The target was an HTH luxR-type domain-containing protein from Clostridia. Its binding site was mostly helical, with adjoining loops, and combined hydrophobic patches with polar and charged side chains.

Target sequence: MIWNYALEEIISGHADEGEQFVCVACGRCFEKGRIYELDGELFDAWGAVRQHVLREHGSMAEFLVDREPGVIGVTEVQRQILKLILEGKSDKEISAAAGIALSTVRNHRFNLREKEKQAKMFLALMGALERETKRGIGKSDTGSIEEVPASAAMVDARFNITDQETEKTLAAYLDENGAIRQFPARAKKKIIVMKEVIKNFKKDAVYTETEVNRILKRIYEEDYPSLRRALIEYGFMERTADGSVYRVRE

The starting design, a 69-residue minibinder, met the site with two helices: MSRYELAVKLFFLNNEKQNLKDEIFDLKEMIKNASPEKRKALEAELADAKEELVETKASIARVIAELMQ

The two are predicted to dock like this:
């Protein structure tokens, strides 16, 4: 999962795993010592992974801003603003495109900077605590990593979802057969629905994309590709870089 | 839940609270300028955001109460 990489690895789009470089966006591996040909040009593993990120993902900024709303933790308006900034738009052009006042655009730029400051201080705190404790934050007092809840991991931890909220949301968004009436727009409700949807998959099984699609079509025929994407991005499922293997993430 | 896990949860819940406040402000502004066709959808989004803000505030209160035990 992308959030398991270091900040600098996420920004660059790749990680050094000793014998290979890996794309952090899709998991494709590039073996050191192997020569890669990309569109008639030859690259070593380091050059190949960088070209792969550029060609398949555009940039890491473009990749990250296109993630599901619950993953990056900004409002939809803030996400639109970030995309328009990447396209080189001025504040005035952003105001016109998003249908908000120019002063509101500037307020969101300020708010995004405040989020950055808060996130930086939080990351520093967690890193400093890890150094002082030598146990790492992801380990429980029992010493077992497997006892950490494995469902939508990072995004599940962001919401304190109650049984009542679960029942209310499932009644609103699923029919009596467990099919989705309408996929929720809001991340919290998406997570609740996806926690129910993932029960249609066996934890020990591997699936092809065709098999996943067959199951999801039964649940949400209207737009199962969006449901499949959300299951991956929120961490309910994982897949290989080439999409040949899917499995439930524990 | 450990105190570290509660603190992490509180951090994210406070971020979500601020996001919901920003979103509600933006939705109200958009509704003022919306065509009749878009207004109904925006008002539904506003209602959903307000409901989630209430839920988020309740969650924050529960986490704080658990931290104070």
């Amino acid at each position: 999962m992308i959030w398991n990489y270091a900040l600098e690895e996420i920004i660059s789009g790749h990680a050094d795993e000793g014998e290979q470089f890996v794309c952090v966006a899709c998991g494709r591996c590039f073996e050191k010592g192997r020569i890669y040909e990309l569109d008639g040009e030859l690259f070593d593993a380091w050059g190949a992974v960088r070209q792969h990120v550029l060609r398949e993902h555009g940039s890491m900024a473009e990749f990250l801003v296109d993630r599901e709303p619950g993953v990056i933790g900004v409002t939809e308006v803030q996400r639109q603003i970030l995309k328009l900034i990447l396209e080189g738009k001025s504040d005035k052009e952003i105001s016109a495109a998003a249908g908000i006042a120019l002063s509101t655009v500037r307020n969101h730029r300020f708010n995004l900077r405040e989020k950055e400051k808060q996130a930086k201080m939080f990351l520093a705190l967690m890193g400093a605590l890890e150094r002082e404790t030598k146990r790492g934050i992801g380990k429980s007092d029992t010493g077992s990593i497997e006892e950490v809840p494995a469902s939508a991991a990072m995004v599940d931890a962001r919401f304190n979802i109650t049984d009542q909220e679960t029942e209310k949301t499932l009644a609103a968004y699923l029919d009596e057969n467990g099919a989705i009436r309408q996929f929720p727009a809001r991340a919290k409700k998406k997570i609740i629905v996806m926690k129910e949807v993932i029960k249609n998959f066996k934890k020990d099984a591997v699936y092809t994309e065709t098999e996943v699609n067959r199951i999801l079509k039964r649940i949400y025929e209207e737009d199962y590709p969006s449901l499949r994407r959300a299951l991956i991005e929120y961490g309910f499922m994982e897949r290989t870089a080439d999409g040949s293997v899917y499995r439930v993430r524990e | 839940m450990s105190r570290y896990e509660l603190a992490v949860k509180l951090f994210f819940l406070n971020n979500e609270k601020q996001n919901l406040k920003d979103e509600i402000f933006d939705l109200k502004e958009m509704i003022k300028n919306a065509s009749p066709e878009k207004r109904k959808a925006l008002e539904a989004e506003l209602a959903d955001a307000k409901e989630e803000l209430v839920e988020t505030k309740a969650s924050i209160a529960r986490v704080i109460a658990e931290l104070m035990q």

Nothing was measured; all structures and outcomes came from computational prediction.

## Trial 1: E45Q and D48E

In the binder's second helix, E45 had no stable contact, while D48 grazed target R186 and K189. The predicted consequence of E45Q with D48E was preserved binding. Q45 brushed R186, and E48 reached target Y173, R186 and K189, but binder N15 lost its hydrogen bond to target K115. Gains and losses may have cancelled, and the starting design remained the running best.

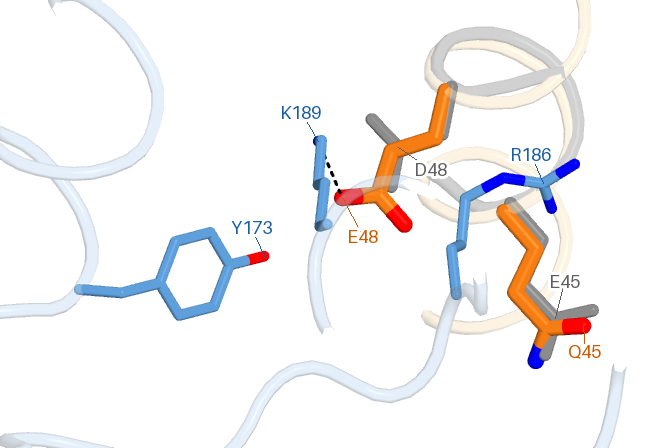
D48E and E45Q near target Y173, R186 and K189, with old side chains gray, new ones orange and target residues blue. Dashes in these pictures mark polar contacts in a single prediction; a bond that most other predictions lack is treated as absent in the text.

## Trial 2: D22E and M30K

In the first helix, D22 hydrogen-bonded to target Q78 and N111, and M30 rested against target I100. D22E with M30K probably left the binder holding the target less tightly. E22 kept its hydrogen bonds, whereas K30 found no lasting partner. A charge beside hydrophobic I100 was a plausible cause, though untested alone. Neither mutation was kept.

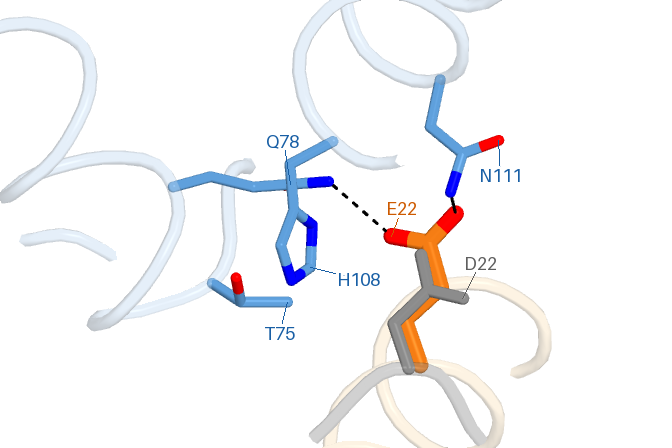
D22E with target T75, Q78, H108 and N111.

## Trial 3: N19A and E55Y

N19, midway along the first helix, hydrogen-bonded to the target's G73 backbone and K115 and lay against T75. Binder E55 paired with target K188 but sat near the like-charged E165. With N19A and E55Y applied, predicted binding was sharply reduced, and both were rejected. The binder could not be placed reliably. Alanine's lack of a hydrogen-bonding side chain may have been responsible, as may tyrosine's bulk.

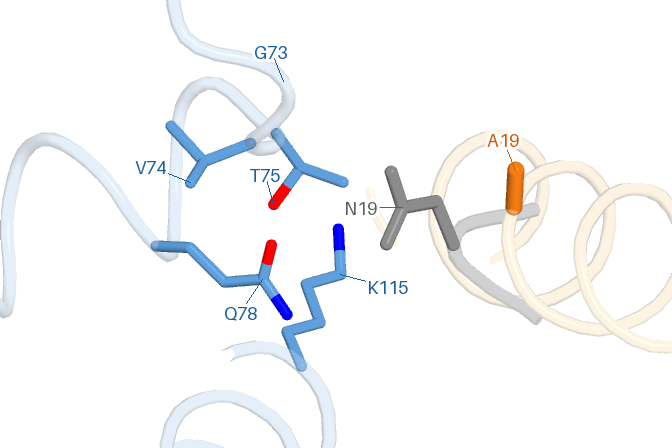
N19A with target G73, T75 and K115.

## Trial 4: R62Q

R62, late in the second helix, only skimmed target N160 and T162. When R62Q was tried, modelled binding held steady. Q62 still brushed N160, suggesting that the charge added little in this design. The running best was unchanged.

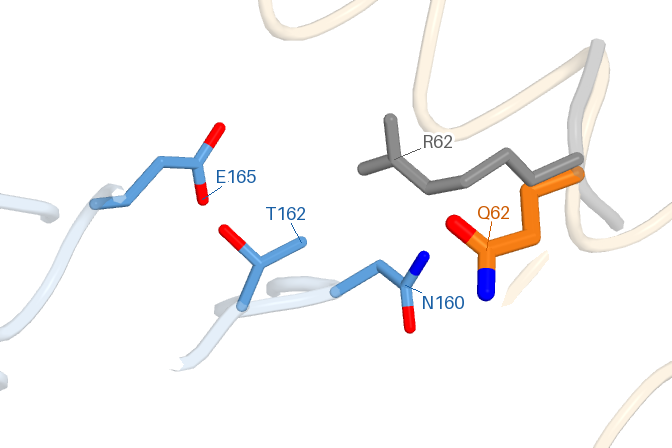
R62Q with target N160, T162 and E165.

## Trial 5: E52F and E55V

Binder E52 formed a salt bridge with target R186 and lay against K188, the partner of binder E55. The E52F/E55V variant was predicted to be affinity-neutral and was not kept. F52 lay along target R186, K188 and K189, and V55 grazed E165. Packing on those long side chains and reduced repulsion from E165 may have offset the lost salt bridges.

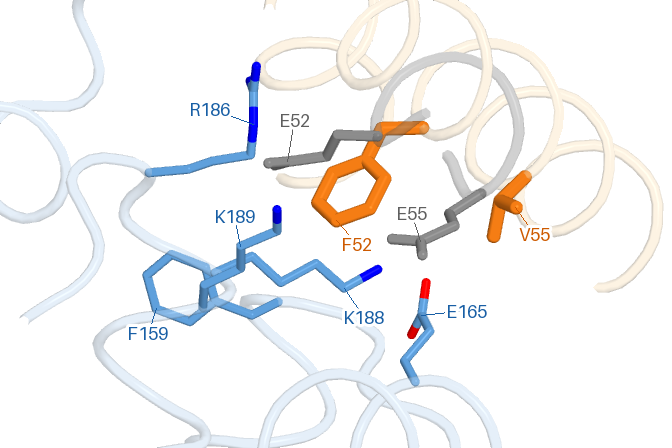
E52F and E55V with target E165, R186, K188 and K189.

## Trial 6: E29K

Binder E29 hydrogen-bonded to target T104 and the A101 backbone. Applied to this binder, E29K was predicted to be neutral for binding. K29 retained only the T104 bond, so the acidic group appeared dispensable. The running best stood.

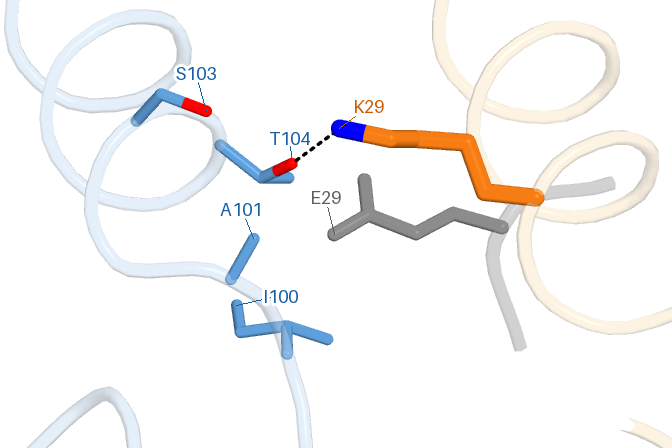
E29K with target A101 and T104.

## Trial 7: N19D and E51N

Binder N19 linked target G73 and K115, while E51, in the second helix, paired with target K168. The predicted consequence of N19D with E51N was greatly weakened binding. No dependable complex emerged, and both were discarded. Aspartate has asparagine's shape but cannot donate a hydrogen bond to a backbone carbonyl, which may have mattered alongside the loss of the charge at 51.

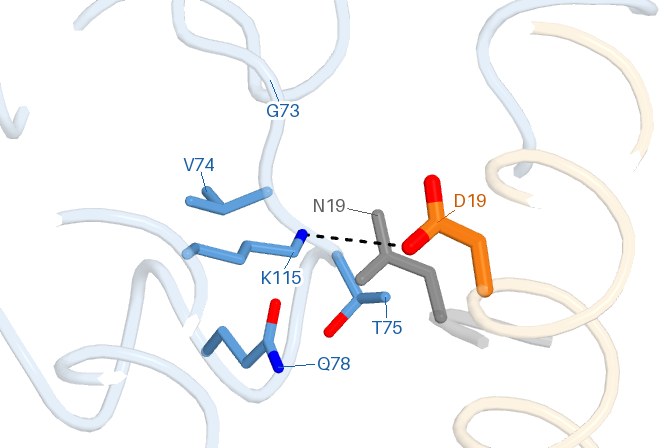
N19D with target G73, T75 and K115.

## Trial 8: N19S and L20Y

Next to binder N19 and its bonds to target G73 and K115, L20 made glancing contact with target R186. N19S with L20Y probably left the binder far less tightly bound. Its position was uncertain, and neither mutation was kept. Serine may have been too short to link N19's partners, although crowding by tyrosine could not be excluded.

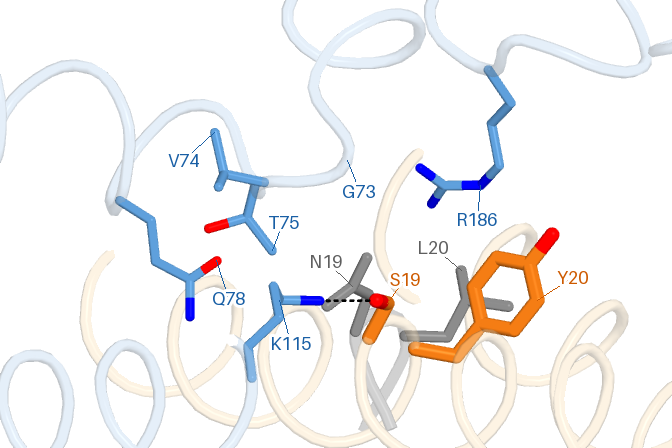
N19S and L20Y with target G73, K115 and R186.

## Trial 9: D26L and E51D

Binder D26 touched target V77 and hydrogen-bonded to H108; binder E51 paired with target K168. With D26L and E51D applied, binding was presumably reduced. L26 packed against target V77 and I81 but gave up H108, and the shorter D51 lost K168. The hydrophobic contact apparently could not repay these and other losses along the first helix. Both were dropped.

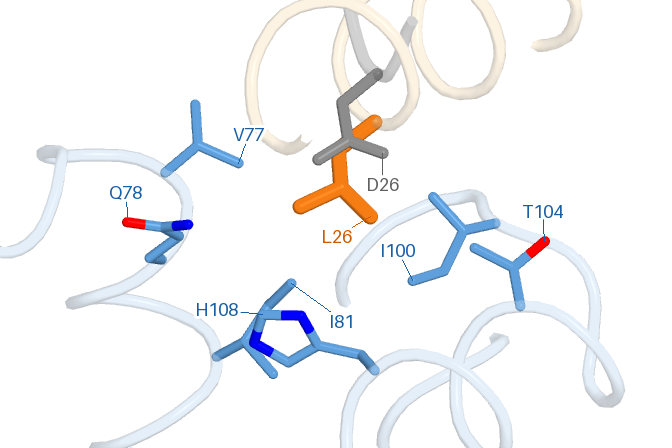
D26L with target V77, I81 and H108.

## Trial 10: Y4R

Y4, near the start of the first helix, rested on target L129. When Y4R was tried, modelled binding rose, giving a new running best. R4 lay against target M126 instead, and binder F11, N19 and E23 gained packing on target A119, V74 and T75, respectively. Arginine's flexible stem may have let the helix seat more closely.

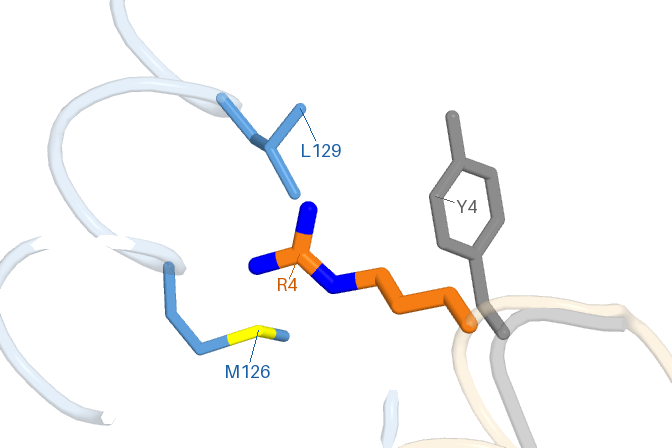
Y4R with target M126 and L129.

## Trial 11: F11D

Binder F11 packed against target A119 and F122. F11D was predicted to be a strongly affinity-reducing change and was rejected. No reliable binding arrangement remained. Replacing an aromatic ring with a small charged group likely removed essential packing and left a charge against a hydrophobic surface.

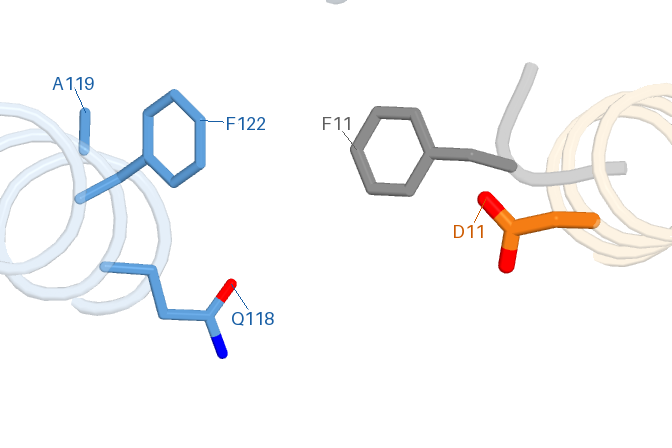
F11D with target Q118, A119 and F122.

## Trial 12: N19L and E55G

Binder N19 bonded to target G73 and K115 and touched V74 and T75, while binder E55 paired with target K188. N19L with E55G was predicted to be highly detrimental to binding. L19 kept the packing without the hydrogen bonds, G55 had no stable contact, and the binder shifted, losing contacts with target A119, F122 and M126. The amide may have held the helix in register, though glycine could also have destabilized the second helix. Neither was kept.

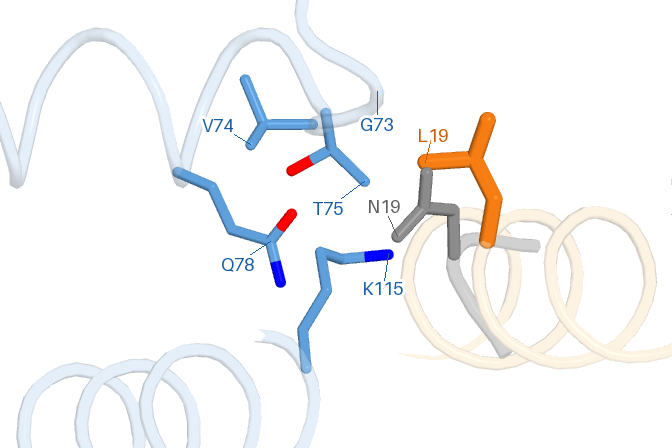
N19L with target G73, V74, T75 and K115.

## Trial 13: K9Q and Q18S

In the first helix, K9 touched target A157 and hydrogen-bonded to N160, while Q18 had no regular partner. The predicted consequence of K9Q with Q18S was strengthened binding, and both entered the running best. Q9 kept the N160 bond, added one to the A157 backbone and touched R158; S18 grazed target K115. Binder S59, R62 and V63 also gained contacts with N160. This tighter network was the likely reason, though neither mutation was tested alone.

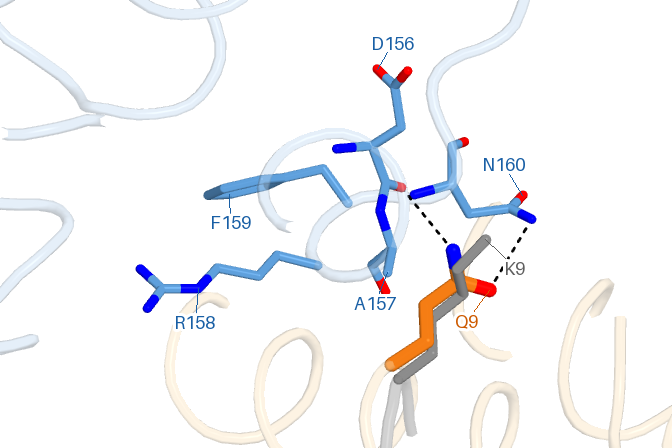
K9Q with target A157, R158 and N160.

## Trial 14: N19E and R62P

Binder N19 still linked target G73 and K115, and R62 now hydrogen-bonded to target N160's side chain and backbone. N19E with R62P probably left the binder holding the target much less tightly. The complex was poorly defined, and both were discarded. Glutamate lacks the amide's donor, and proline disrupts helices, so either could have been responsible.

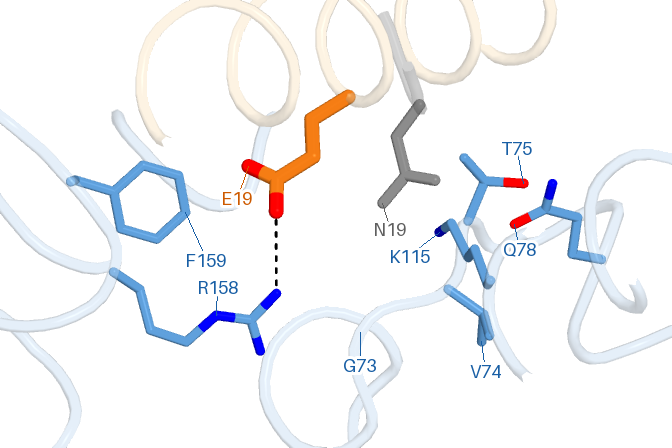
N19E with target G73, T75 and K115.

## Trial 15: M1Q and L13E

M1, at the binder's tip, had no stable contact, while L13 packed against target F159. With M1Q and L13E applied, binding was presumably reduced. Q1 stayed free. E13 exchanged the F159 packing for a hydrogen bond to the target's N160 backbone, and binder Q9 lost its A157 bond. Removing hydrophobic cover from F159 seemed the likelier cause, and neither was kept.

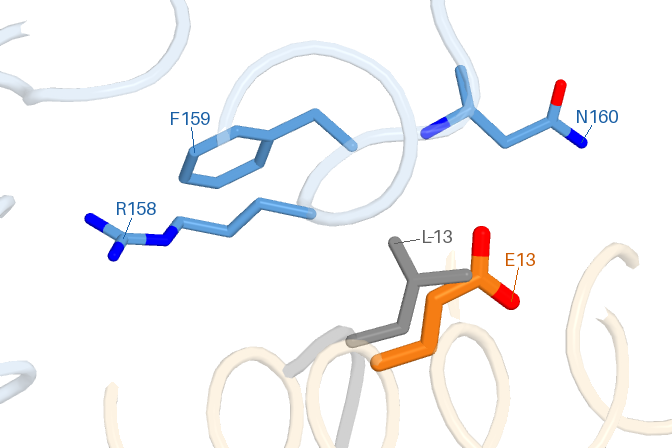
L13E with target R158, F159 and N160.

## Trial 16: A7L and M30W

Toward opposite ends of the first helix, A7 grazed target F122, and M30 no longer held a stable contact. When A7L and M30W were tried, modelled binding rose, and both joined the running best. L7 reached target M126, while W30 packed against target V77 and I100 and hydrogen-bonded to the G99 backbone. Larger hydrophobic side chains plausibly secured both ends, though their separate contributions were unknown.

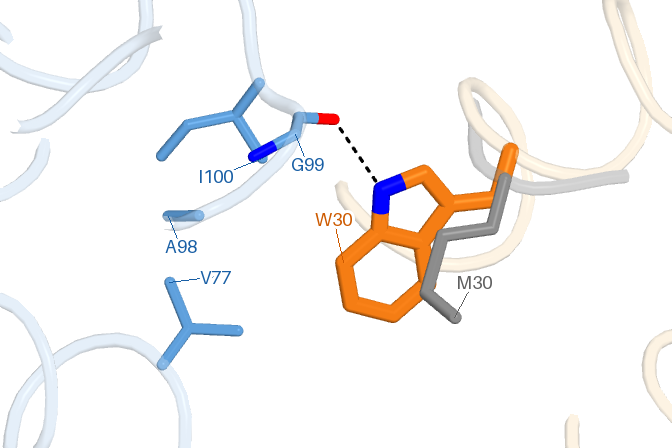
M30W with target V77, G99 and I100.

## The final design and what the target favored

The overall best carried Y4R, A7L, K9Q, Q18S and M30W. It was predicted to bind far better than the starting design, with a confidently modelled interface.

Final sequence: MSRRELLVQLFFLNNEKSNLKDEIFDLKEWIKNASPEKRKALEAELADAKEELVETKASIARVIAELMQ

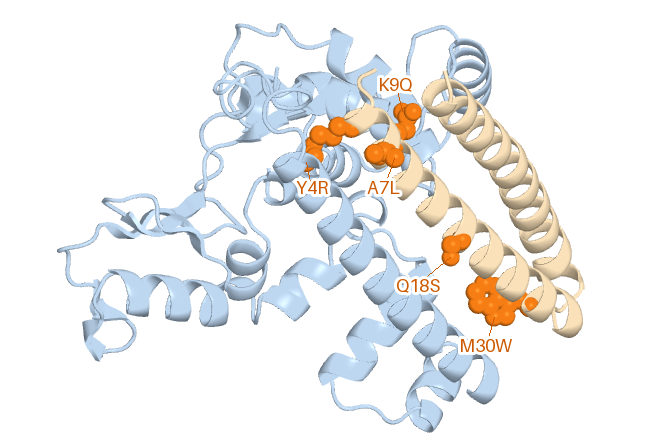
The final complex, with the target pale blue, the binder pale orange and mutated side chains as orange spheres.

The predictions favored hydrophobic packing at both ends of the binder's first helix: L7, V8, F11 and the stem of R4 against target A119, F122 and M126, and W30 against V77 and I100. Between them, they favored L13 on target F159, Q9 bonding to A157 and N160, and N19 linking G73 with K115. Every replacement of N19 fared far worse, although each came with a second mutation.

The best design also retained binder D22 for target Q78 and N111, D26 for H108, and acidic side chains at 23, 48, 51, 52 and 55 facing K168, R186, K188 and K189. Binder positions 29, 45, 48, 52, 55 and 62 each tolerated some substitution. The predictions argued against replacing N19 and against putting charge on the hydrophobic contacts, most clearly at binder position 11 and more tentatively at 13 and 30.